User: The target is a DAC domain-containing protein from Micrococcaceae: MLEEEATMRELLVVFQDGFDEANVTVTVNGKAVRRDVGISTNPLLGIASEVSVELPAKGAQVGVEVTNRGLKAITKVSGRPKSVLVSIEDGRLVMKEGTGREAVL

The starting nanobody is: EVQLLESGGGEVQPGGSLRLSCAASGFTFSDYYMSWYRQAPGKQREWVSTIFDDGSTTYAESVKGRFTISRDNAKNTLYLQMSSLRAEDTAVYYCARLLVDRSPNVVFTGPDVWGQGTLVTVKP

Predicted structure:
């Protein structure tokens, strides 16, 4: 079957610690696919926002930009991870693979 | 060695304009995000503006519409055109290179190299 190359999957992008009225954009292969405005980390949950994006099942370049802080990080996400965790730590925008089981309390 | 060298600071009247330059050397300039920060006396260093490797730009709310960041990749030079200057713009302005670190499990970005700064004084 040739459908696998056209197959899309979902990736959950979880914005966790360090967000204070932040404006974020998520890109997939350079194309902006989601934007969230004025997100702030909930101190009880440790989460500012969650967004679901589509990407090719094989993987894609996934980017996050914090447009009102001038930070951007881009990484290749393979075909396996269900989520990416995003935080701001000591003035740095950090992205890492998650498990896909990140709960909202 | 990686170096950033700011110039163009000076004294100016309120409402005036200045253009800051940052000469970069020791790295492939076009591959990096570049930023301006500033530090007023007694305050923490604050972000002013960023220009990304694709030429897109972002600005702090306090300078939108008055400042313009630009880069000339052929000259390895970052610029900040400042206009409609106000007393609160008085600060030492720093050029910064933003590191993108792609460790095996973690990607991060943020300032890693700073210039020595250039002083901008807007007379009260």
């Amino acid at each position: 079957m040739l459908e696998e190359e056209a197959t899309m999957r979902e990736l959950l992008v979880v914005f966790q610690d360090g967000f204070d009225e932040a404006n974020v954009t998520v890109t997939v292969n350079g194309k902006a696919v989601r934007r969230d405005v004025g997100i702030s980390t909930n101190p009880l949950l440790g989460i500012a926002s969650e967004v679901s994006v589509e990407l090719p099942a094989k993987g894609a370049q996934v980017g996050v930009e914090v447009t009102n802080r001038g930070l951007k990080a881009i990484t290749k996400v393979s075909g396996r991870p269900k989520s990416v965790l995003v935080s701001i730590e000591d003035g740095r925008l950090v992205m890492k693979e998650g498990t896909g089981r990140e709960a909202v309390l | 060695e990686v170096q950033l060298l700011e110039s163009g600071g000076g004294e100016v009247q309120p409402g005036g304009s200045l253009r800051l330059s940052c000469a970069a050397s020791g790295f492939t300039f076009s591959d990096y995000y570049m930023s301006w920060y500033r530090q007023a006396p007694g305050k923490q260093r604050e972000w002013v503006s960023t220009i990304f490797d694709d030429g897109s730009t972002t600005y702090a709310e306090s300078v939108k519409g008055r400042f313009t960041i630009s880069r000339d990749n052929a000259k390895n030079t970052l610029y900040l055109q400042m206009s409609s200057l106000r007393a609160e713009d008085t600060a030492v302005y720093y050029c910064a290179r933003l590191l993108v670190d792609r460790s095996p499990n973690v990607v991060f970005t943020g300032p890693d190299v700073w210039g020595q700064g250039t002083l901008v004084t807007v007379k009260p």

How does it sit?

Advisor: All structures and binding changes here are predictions, not measurements. Numbering is sequential along each chain. In CDR3, Val107 and Thr109 pair backbones with target strand residues Met95 and Leu93, while Phe108 rests on target Arg92 and Val94. CDR1 Tyr33 and CDR2 Phe52 meet target Lys72, and framework Trp47 covers target Asn68 to Gly70.

User: What does mutating the nanobody with Val107Asp+Thr109Trp do?

Advisor: It is expected to be a much weaker binder. Val107 originally touches target Thr75, and Thr109 target Lys72 and Ala73; the variant has no reliable placement. Charge or bulk may disrupt the backbone pairing.

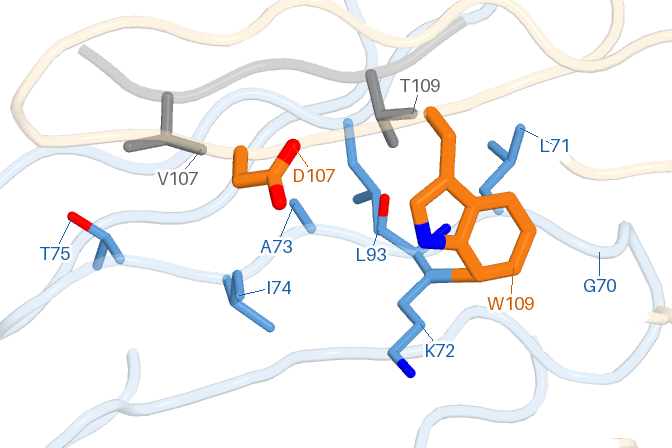
Val107Asp+Thr109Trp near target Lys72, Ala73 and Thr75, with old side chains gray, new ones orange and target residues blue. Throughout, dashed lines are the polar contacts of just the one model drawn; the description keeps to bonds found in a majority of the models.

User: And Tyr33Phe+Gly110Met?

Advisor: Expect a much weaker binder, with no dependable pose. Position 33 loses its hydroxyl, while methionine may crowd the spot where CDR3 Gly110 grazes target Leu71, Gly91 and Arg92.

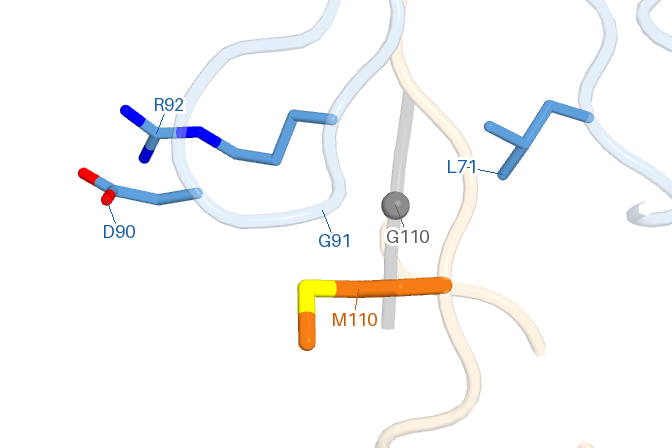
Gly110Met beside target Leu71, Gly91 and Arg92.

User: Tyr33Val+Leu98Gln?

Advisor: A weaker binder is expected. The ring against target Lys72 goes, and CDR3 Leu98, which brushes target Gly70 and Leu71, turns polar. The new contacts are uncertain.

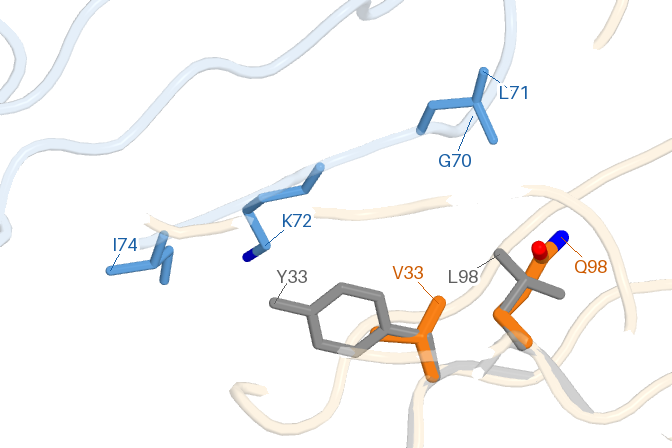
Tyr33Val+Leu98Gln overlaid on the earlier pose, near target Leu71 and Lys72.

User: How about Phe52Lys+Phe108Met?

Advisor: This is expected to be a far weaker binder, and it cannot be placed reliably. Both contacting rings go, and lysine might repel target Lys72, though this trial cannot separate the mutations.

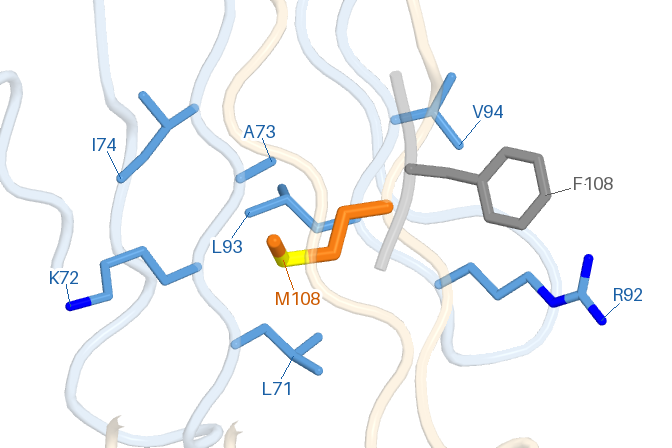
Phe108Met overlaid on the earlier pose, near target Arg92 and Val94.

User: Tyr33Asp+Phe108Tyr?

Advisor: Predicted binding is about the same, so the parent sequence stays. Asp33 leaves target Lys72, and Tyr108 keeps target Val94 but not Arg92. Thr109 gains packing against target Leu93, while Val107 loses target Thr75. The ring at 33 looks dispensable here.

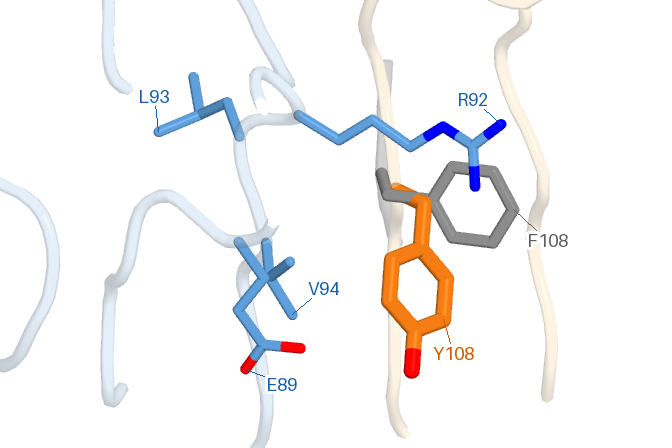
Phe108Tyr beside target Arg92 and Val94.

User: What about Leu99Asp+Asp101Tyr?

Advisor: It is expected to be a stronger binder and becomes the parent sequence. Neither CDR3 position holds a steady target contact, before or after. Val107 gains packing against target Met95, perhaps through altered loop shape, but the contacts offer no direct explanation.

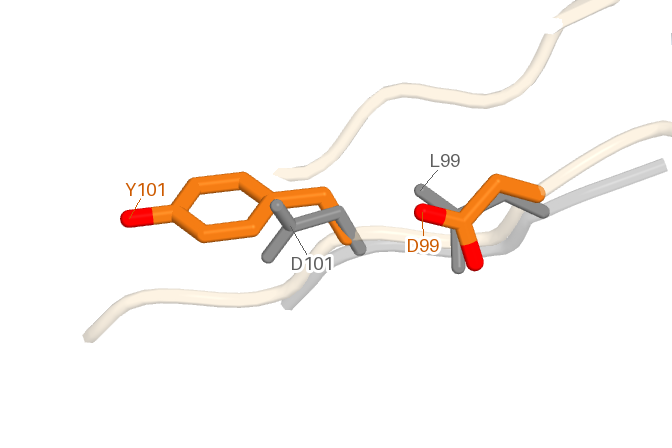
Leu99Asp+Asp101Tyr, with no target residue close enough to draw.

User: Thr50Ser+Thr109Trp?

Advisor: The prediction is a much weaker binder, without a trustworthy pose. CDR2 Thr50 presses against target Gly70 and hydrogen-bonds to its backbone; serine keeps the hydroxyl but drops the methyl. Both Trp109 variants fare badly, suggesting little room beside target Lys72 and Ala73.

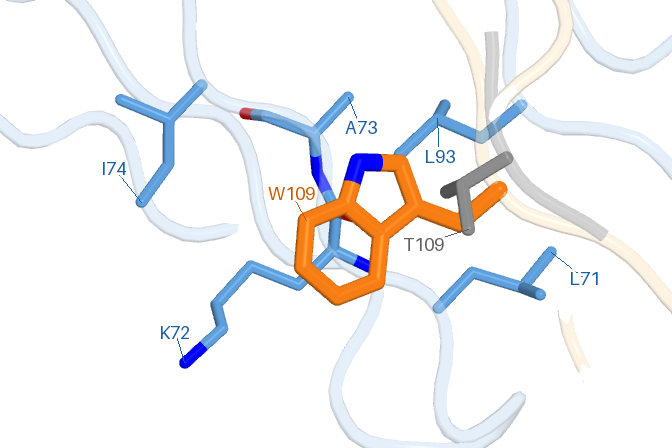
Thr109Trp overlaid on the earlier pose, near target Lys72, Ala73 and Leu93.

User: Thr58Tyr+Phe108Met?

Advisor: A much stronger binder is expected, and both mutations join the parent sequence. In CDR2, Thr58 hydrogen-bonds to the target's Thr67 backbone, whereas the longer tyrosine reaches target Glu65. Flexible, nonpolar Met108 preserves the packing against target Arg92 and Val94. Thr109 trades contact with target Ala73 for a hydrogen bond to the target's Lys72 backbone. The new bonds plausibly help, but neither mutation is tested alone.

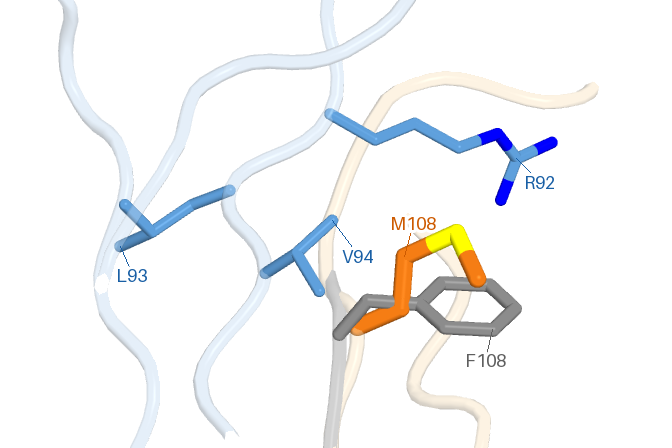
Phe108Met beside target Arg92, Leu93 and Val94.

User: And Phe52Met+Gly110His?

Advisor: That is expected to be a much weaker binder, with its placement unresolved. The flat ring against target Lys72 disappears, and histidine may not fit where glycine skims target Gly91 and Arg92.

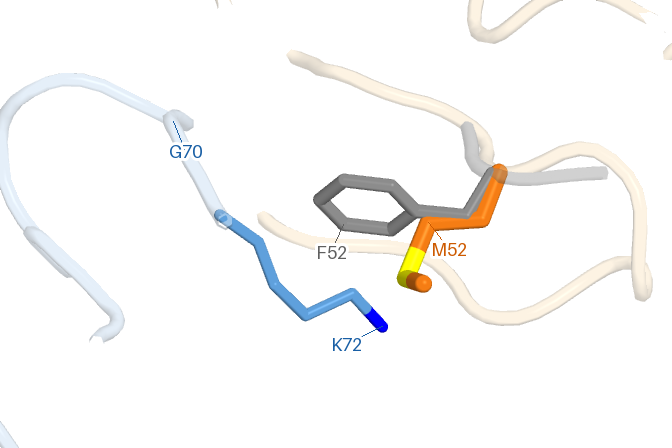
Phe52Met overlaid on the earlier pose, near target Gly70 and Lys72.

User: Tyr58Leu+Leu98Arg?

Advisor: Expect a far weaker binder. Leucine cannot hydrogen-bond to target Glu65, and arginine brings charge near the target's nonpolar Leu71. Either could matter, but no reliable pose emerges.

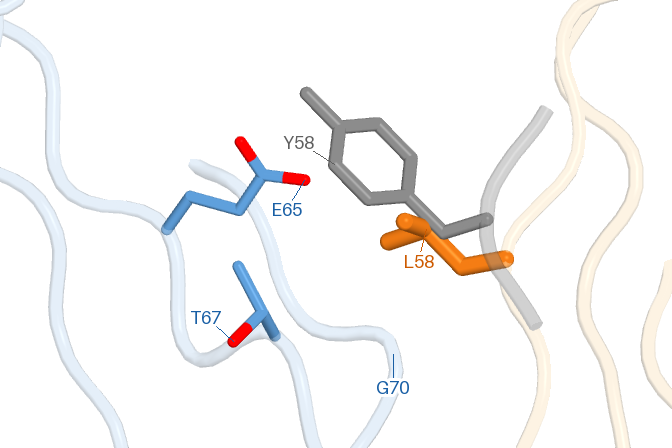
Tyr58Leu near target Glu65, Thr67 and Gly70.

User: Thr109Phe+Pro111Glu?

Advisor: A much weaker binder is predicted, with uncertain geometry. Phenylalanine lacks the hydroxyl that bonds to the target's Lys72 backbone. Replacing Pro111, which lightly touches target Gly91 and Arg92, may also loosen CDR3.

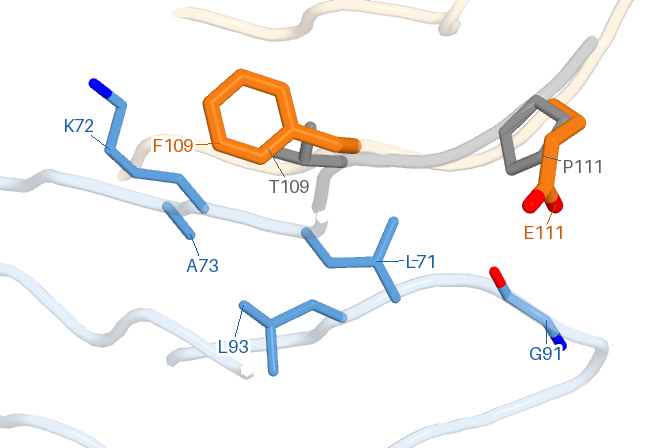
Thr109Phe+Pro111Glu overlaid on the earlier pose, near target Lys72, Gly91 and Leu93.

User: What happens with Phe52Asp+Thr109Val?

Advisor: It is expected to be a much weaker binder. Asp52 loses target Lys72 despite their opposite charges, suggesting that this lysine favors a ring along its hydrocarbon stem. Val109 keeps the backbone pairing with target Leu93 but exchanges target Lys72, hydrogen bond included, for Ala73. Tyr58 also loses its bond to target Glu65.

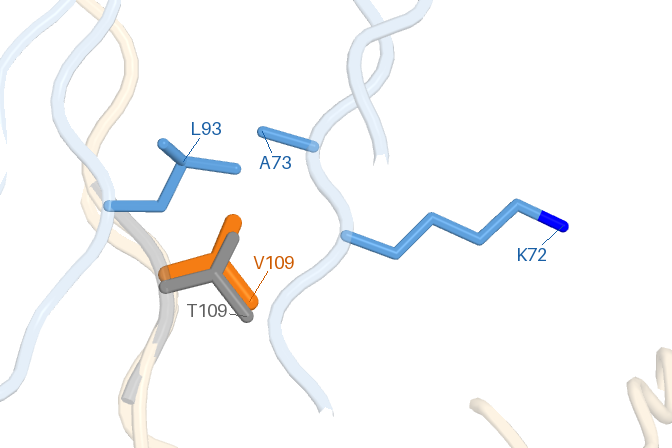
Thr109Val beside target Lys72, Ala73 and Leu93.

User: Leu98Phe+Val107Ile?

Advisor: This pair is expected to give a weaker binder. Phe98 leans more fully on target Leu71, and Ile107 adds target Ala73 to Thr75 and Met95. However, Thr109's packing moves from target Lys72 to Ala73, so the added bulk may disturb the neighboring fit.

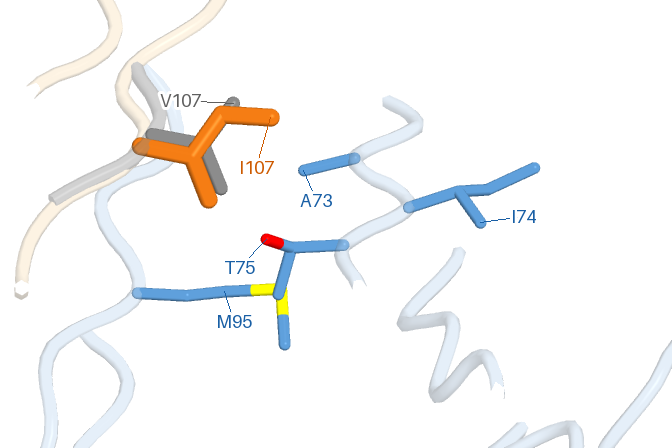
Val107Ile among target Ala73, Thr75 and Met95.

User: Tyr58His+Gly110Leu?

Advisor: A far weaker binder is expected, lacking a credible pose. Histidine may fall short of target Glu65, and leucine adds bulk near target Gly91. Every Gly110 replacement fares badly, though always alongside another mutation.

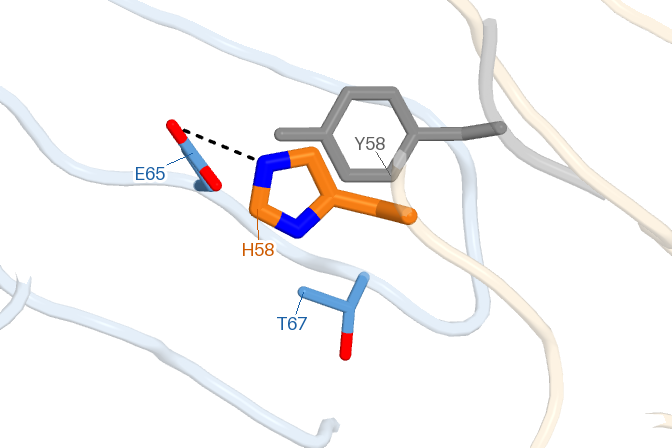
Tyr58His near target Glu65 and Thr67.

User: Tyr33Asp+Leu98Thr?

Advisor: Expect a weaker binder. Light contacts vanish between position 33 and target Lys72, and between position 98 and target Gly70 and Leu71. Thr109 also lets go of target Lys72. Asp33 appears tolerated in the earlier trial, which tentatively implicates Thr98.

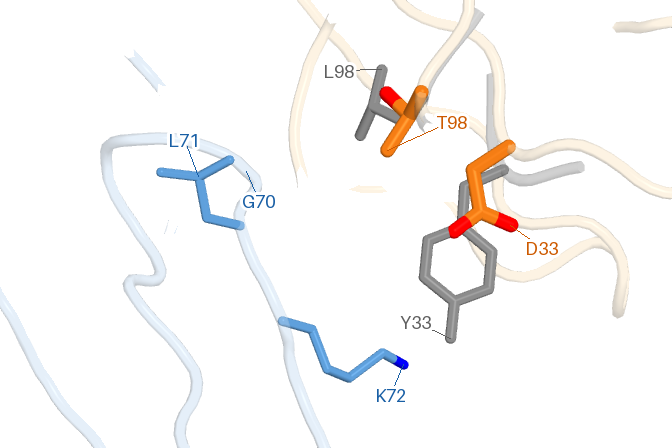
Tyr33Asp+Leu98Thr near target Gly70, Leu71 and Lys72.

User: How about Asn105Tyr+Asp112Glu?

Advisor: It is expected to be a much weaker binder, with no convincing placement. In the parent sequence's CDR3, Asn105 pairs backbones with target Glu97, and Asp112 has no lasting target contact. Tyrosine could make that bond too, so the contacts leave this unexplained.

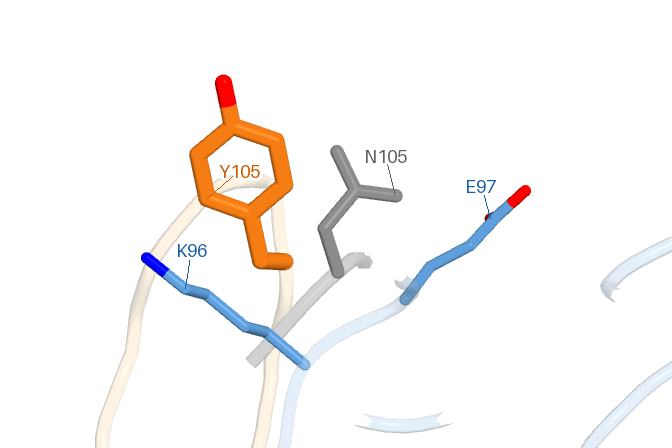
Asn105Tyr beside target Lys96 and Glu97.

User: Thr50His+Leu98Asn?

Advisor: The prediction is a much weaker binder whose pose is unclear. Histidine may be too large for threonine's place against target Gly70, and asparagine removes nonpolar surface near target Leu71.

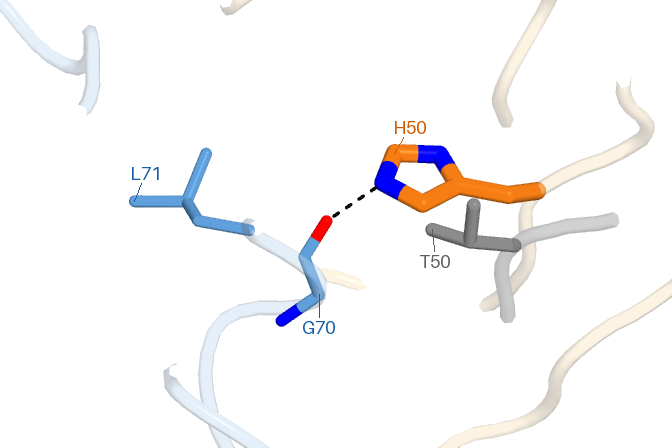
Thr50His beside target Gly70 and Leu71.

User: Met108Tyr+Pro111Ala?

Advisor: A much weaker binder is expected, and the nanobody shifts. Position 108 leaves target Arg92 and Val94 for Ile74, Ala111 makes no steady contact, and Trp47 moves to target Asn29, Gly30 and Gln61. Since Tyr108 seems tolerated earlier, losing proline's rigidity may contribute.

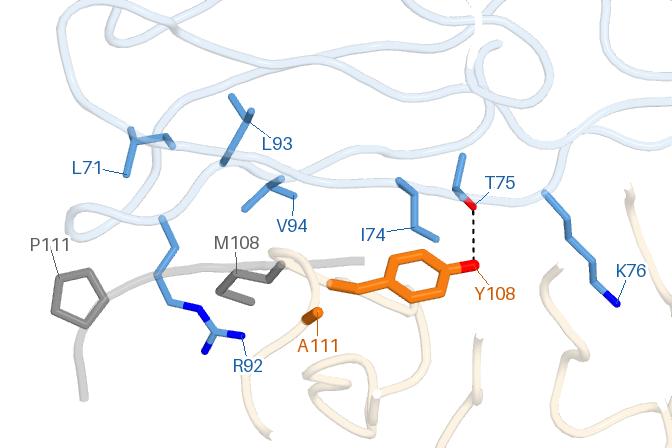
Met108Tyr+Pro111Ala with target Ile74, Arg92 and Val94.

User: Ser56Asp+Tyr58Ile?

Advisor: This is expected to be a far weaker binder. CDR2 position 56 loses its faint contact with target Lys72, and Ile58 touches target Gly70 instead of bonding to Glu65. Thr109's bond to target Lys72 goes too, and the new packing apparently cannot compensate.

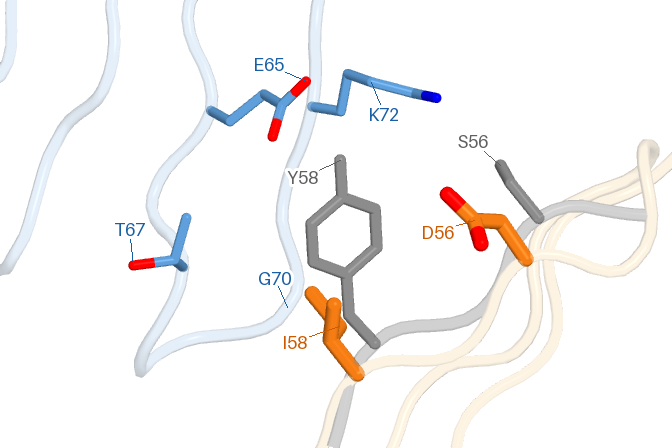
Ser56Asp+Tyr58Ile near target Glu65, Gly70 and Lys72.

User: Which design ranks highest overall?

Advisor: The one carrying Thr58Tyr+Leu99Asp+Asp101Tyr+Phe108Met: EVQLLESGGGEVQPGGSLRLSCAASGFTFSDYYMSWYRQAPGKQREWVSTIFDDGSTYYAESVKGRFTISRDNAKNTLYLQMSSLRAEDTAVYYCARLDVYRSPNVVMTGPDVWGQGTLVTVKP

It is expected to be a much stronger binder than the start, with moderate confidence in its modelled interface.

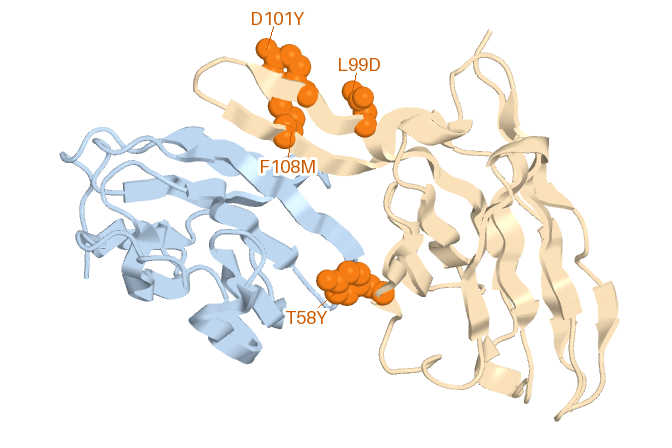
The final complex, target pale blue and nanobody pale orange, with side chains that differ from the start as orange spheres.

User: What does this target want from a binder?

Advisor: The predictions favor a CDR3 whose positions 105, 107 and 109 pair backbones with target Glu97, Met95 and Leu93. Along it, they favor compact valine at 107, a nonpolar side chain such as methionine at 108, and threonine at 109, whose hydroxyl reaches the target's Lys72 backbone. Asp99 and Tyr101 are favored together, despite lacking steady target contacts.

Elsewhere, they favor Trp47 over target Asn68 to Gly70, small Thr50 against target Gly70, aromatic Phe52 on target Lys72, and Tyr58 bonding to target Glu65. They disfavor bulk at 50, 109 and 110, charge at 52 and 107, and replacing Tyr58, Leu98 or Pro111. Because the mutations come in pairs, each single-position preference remains an inference.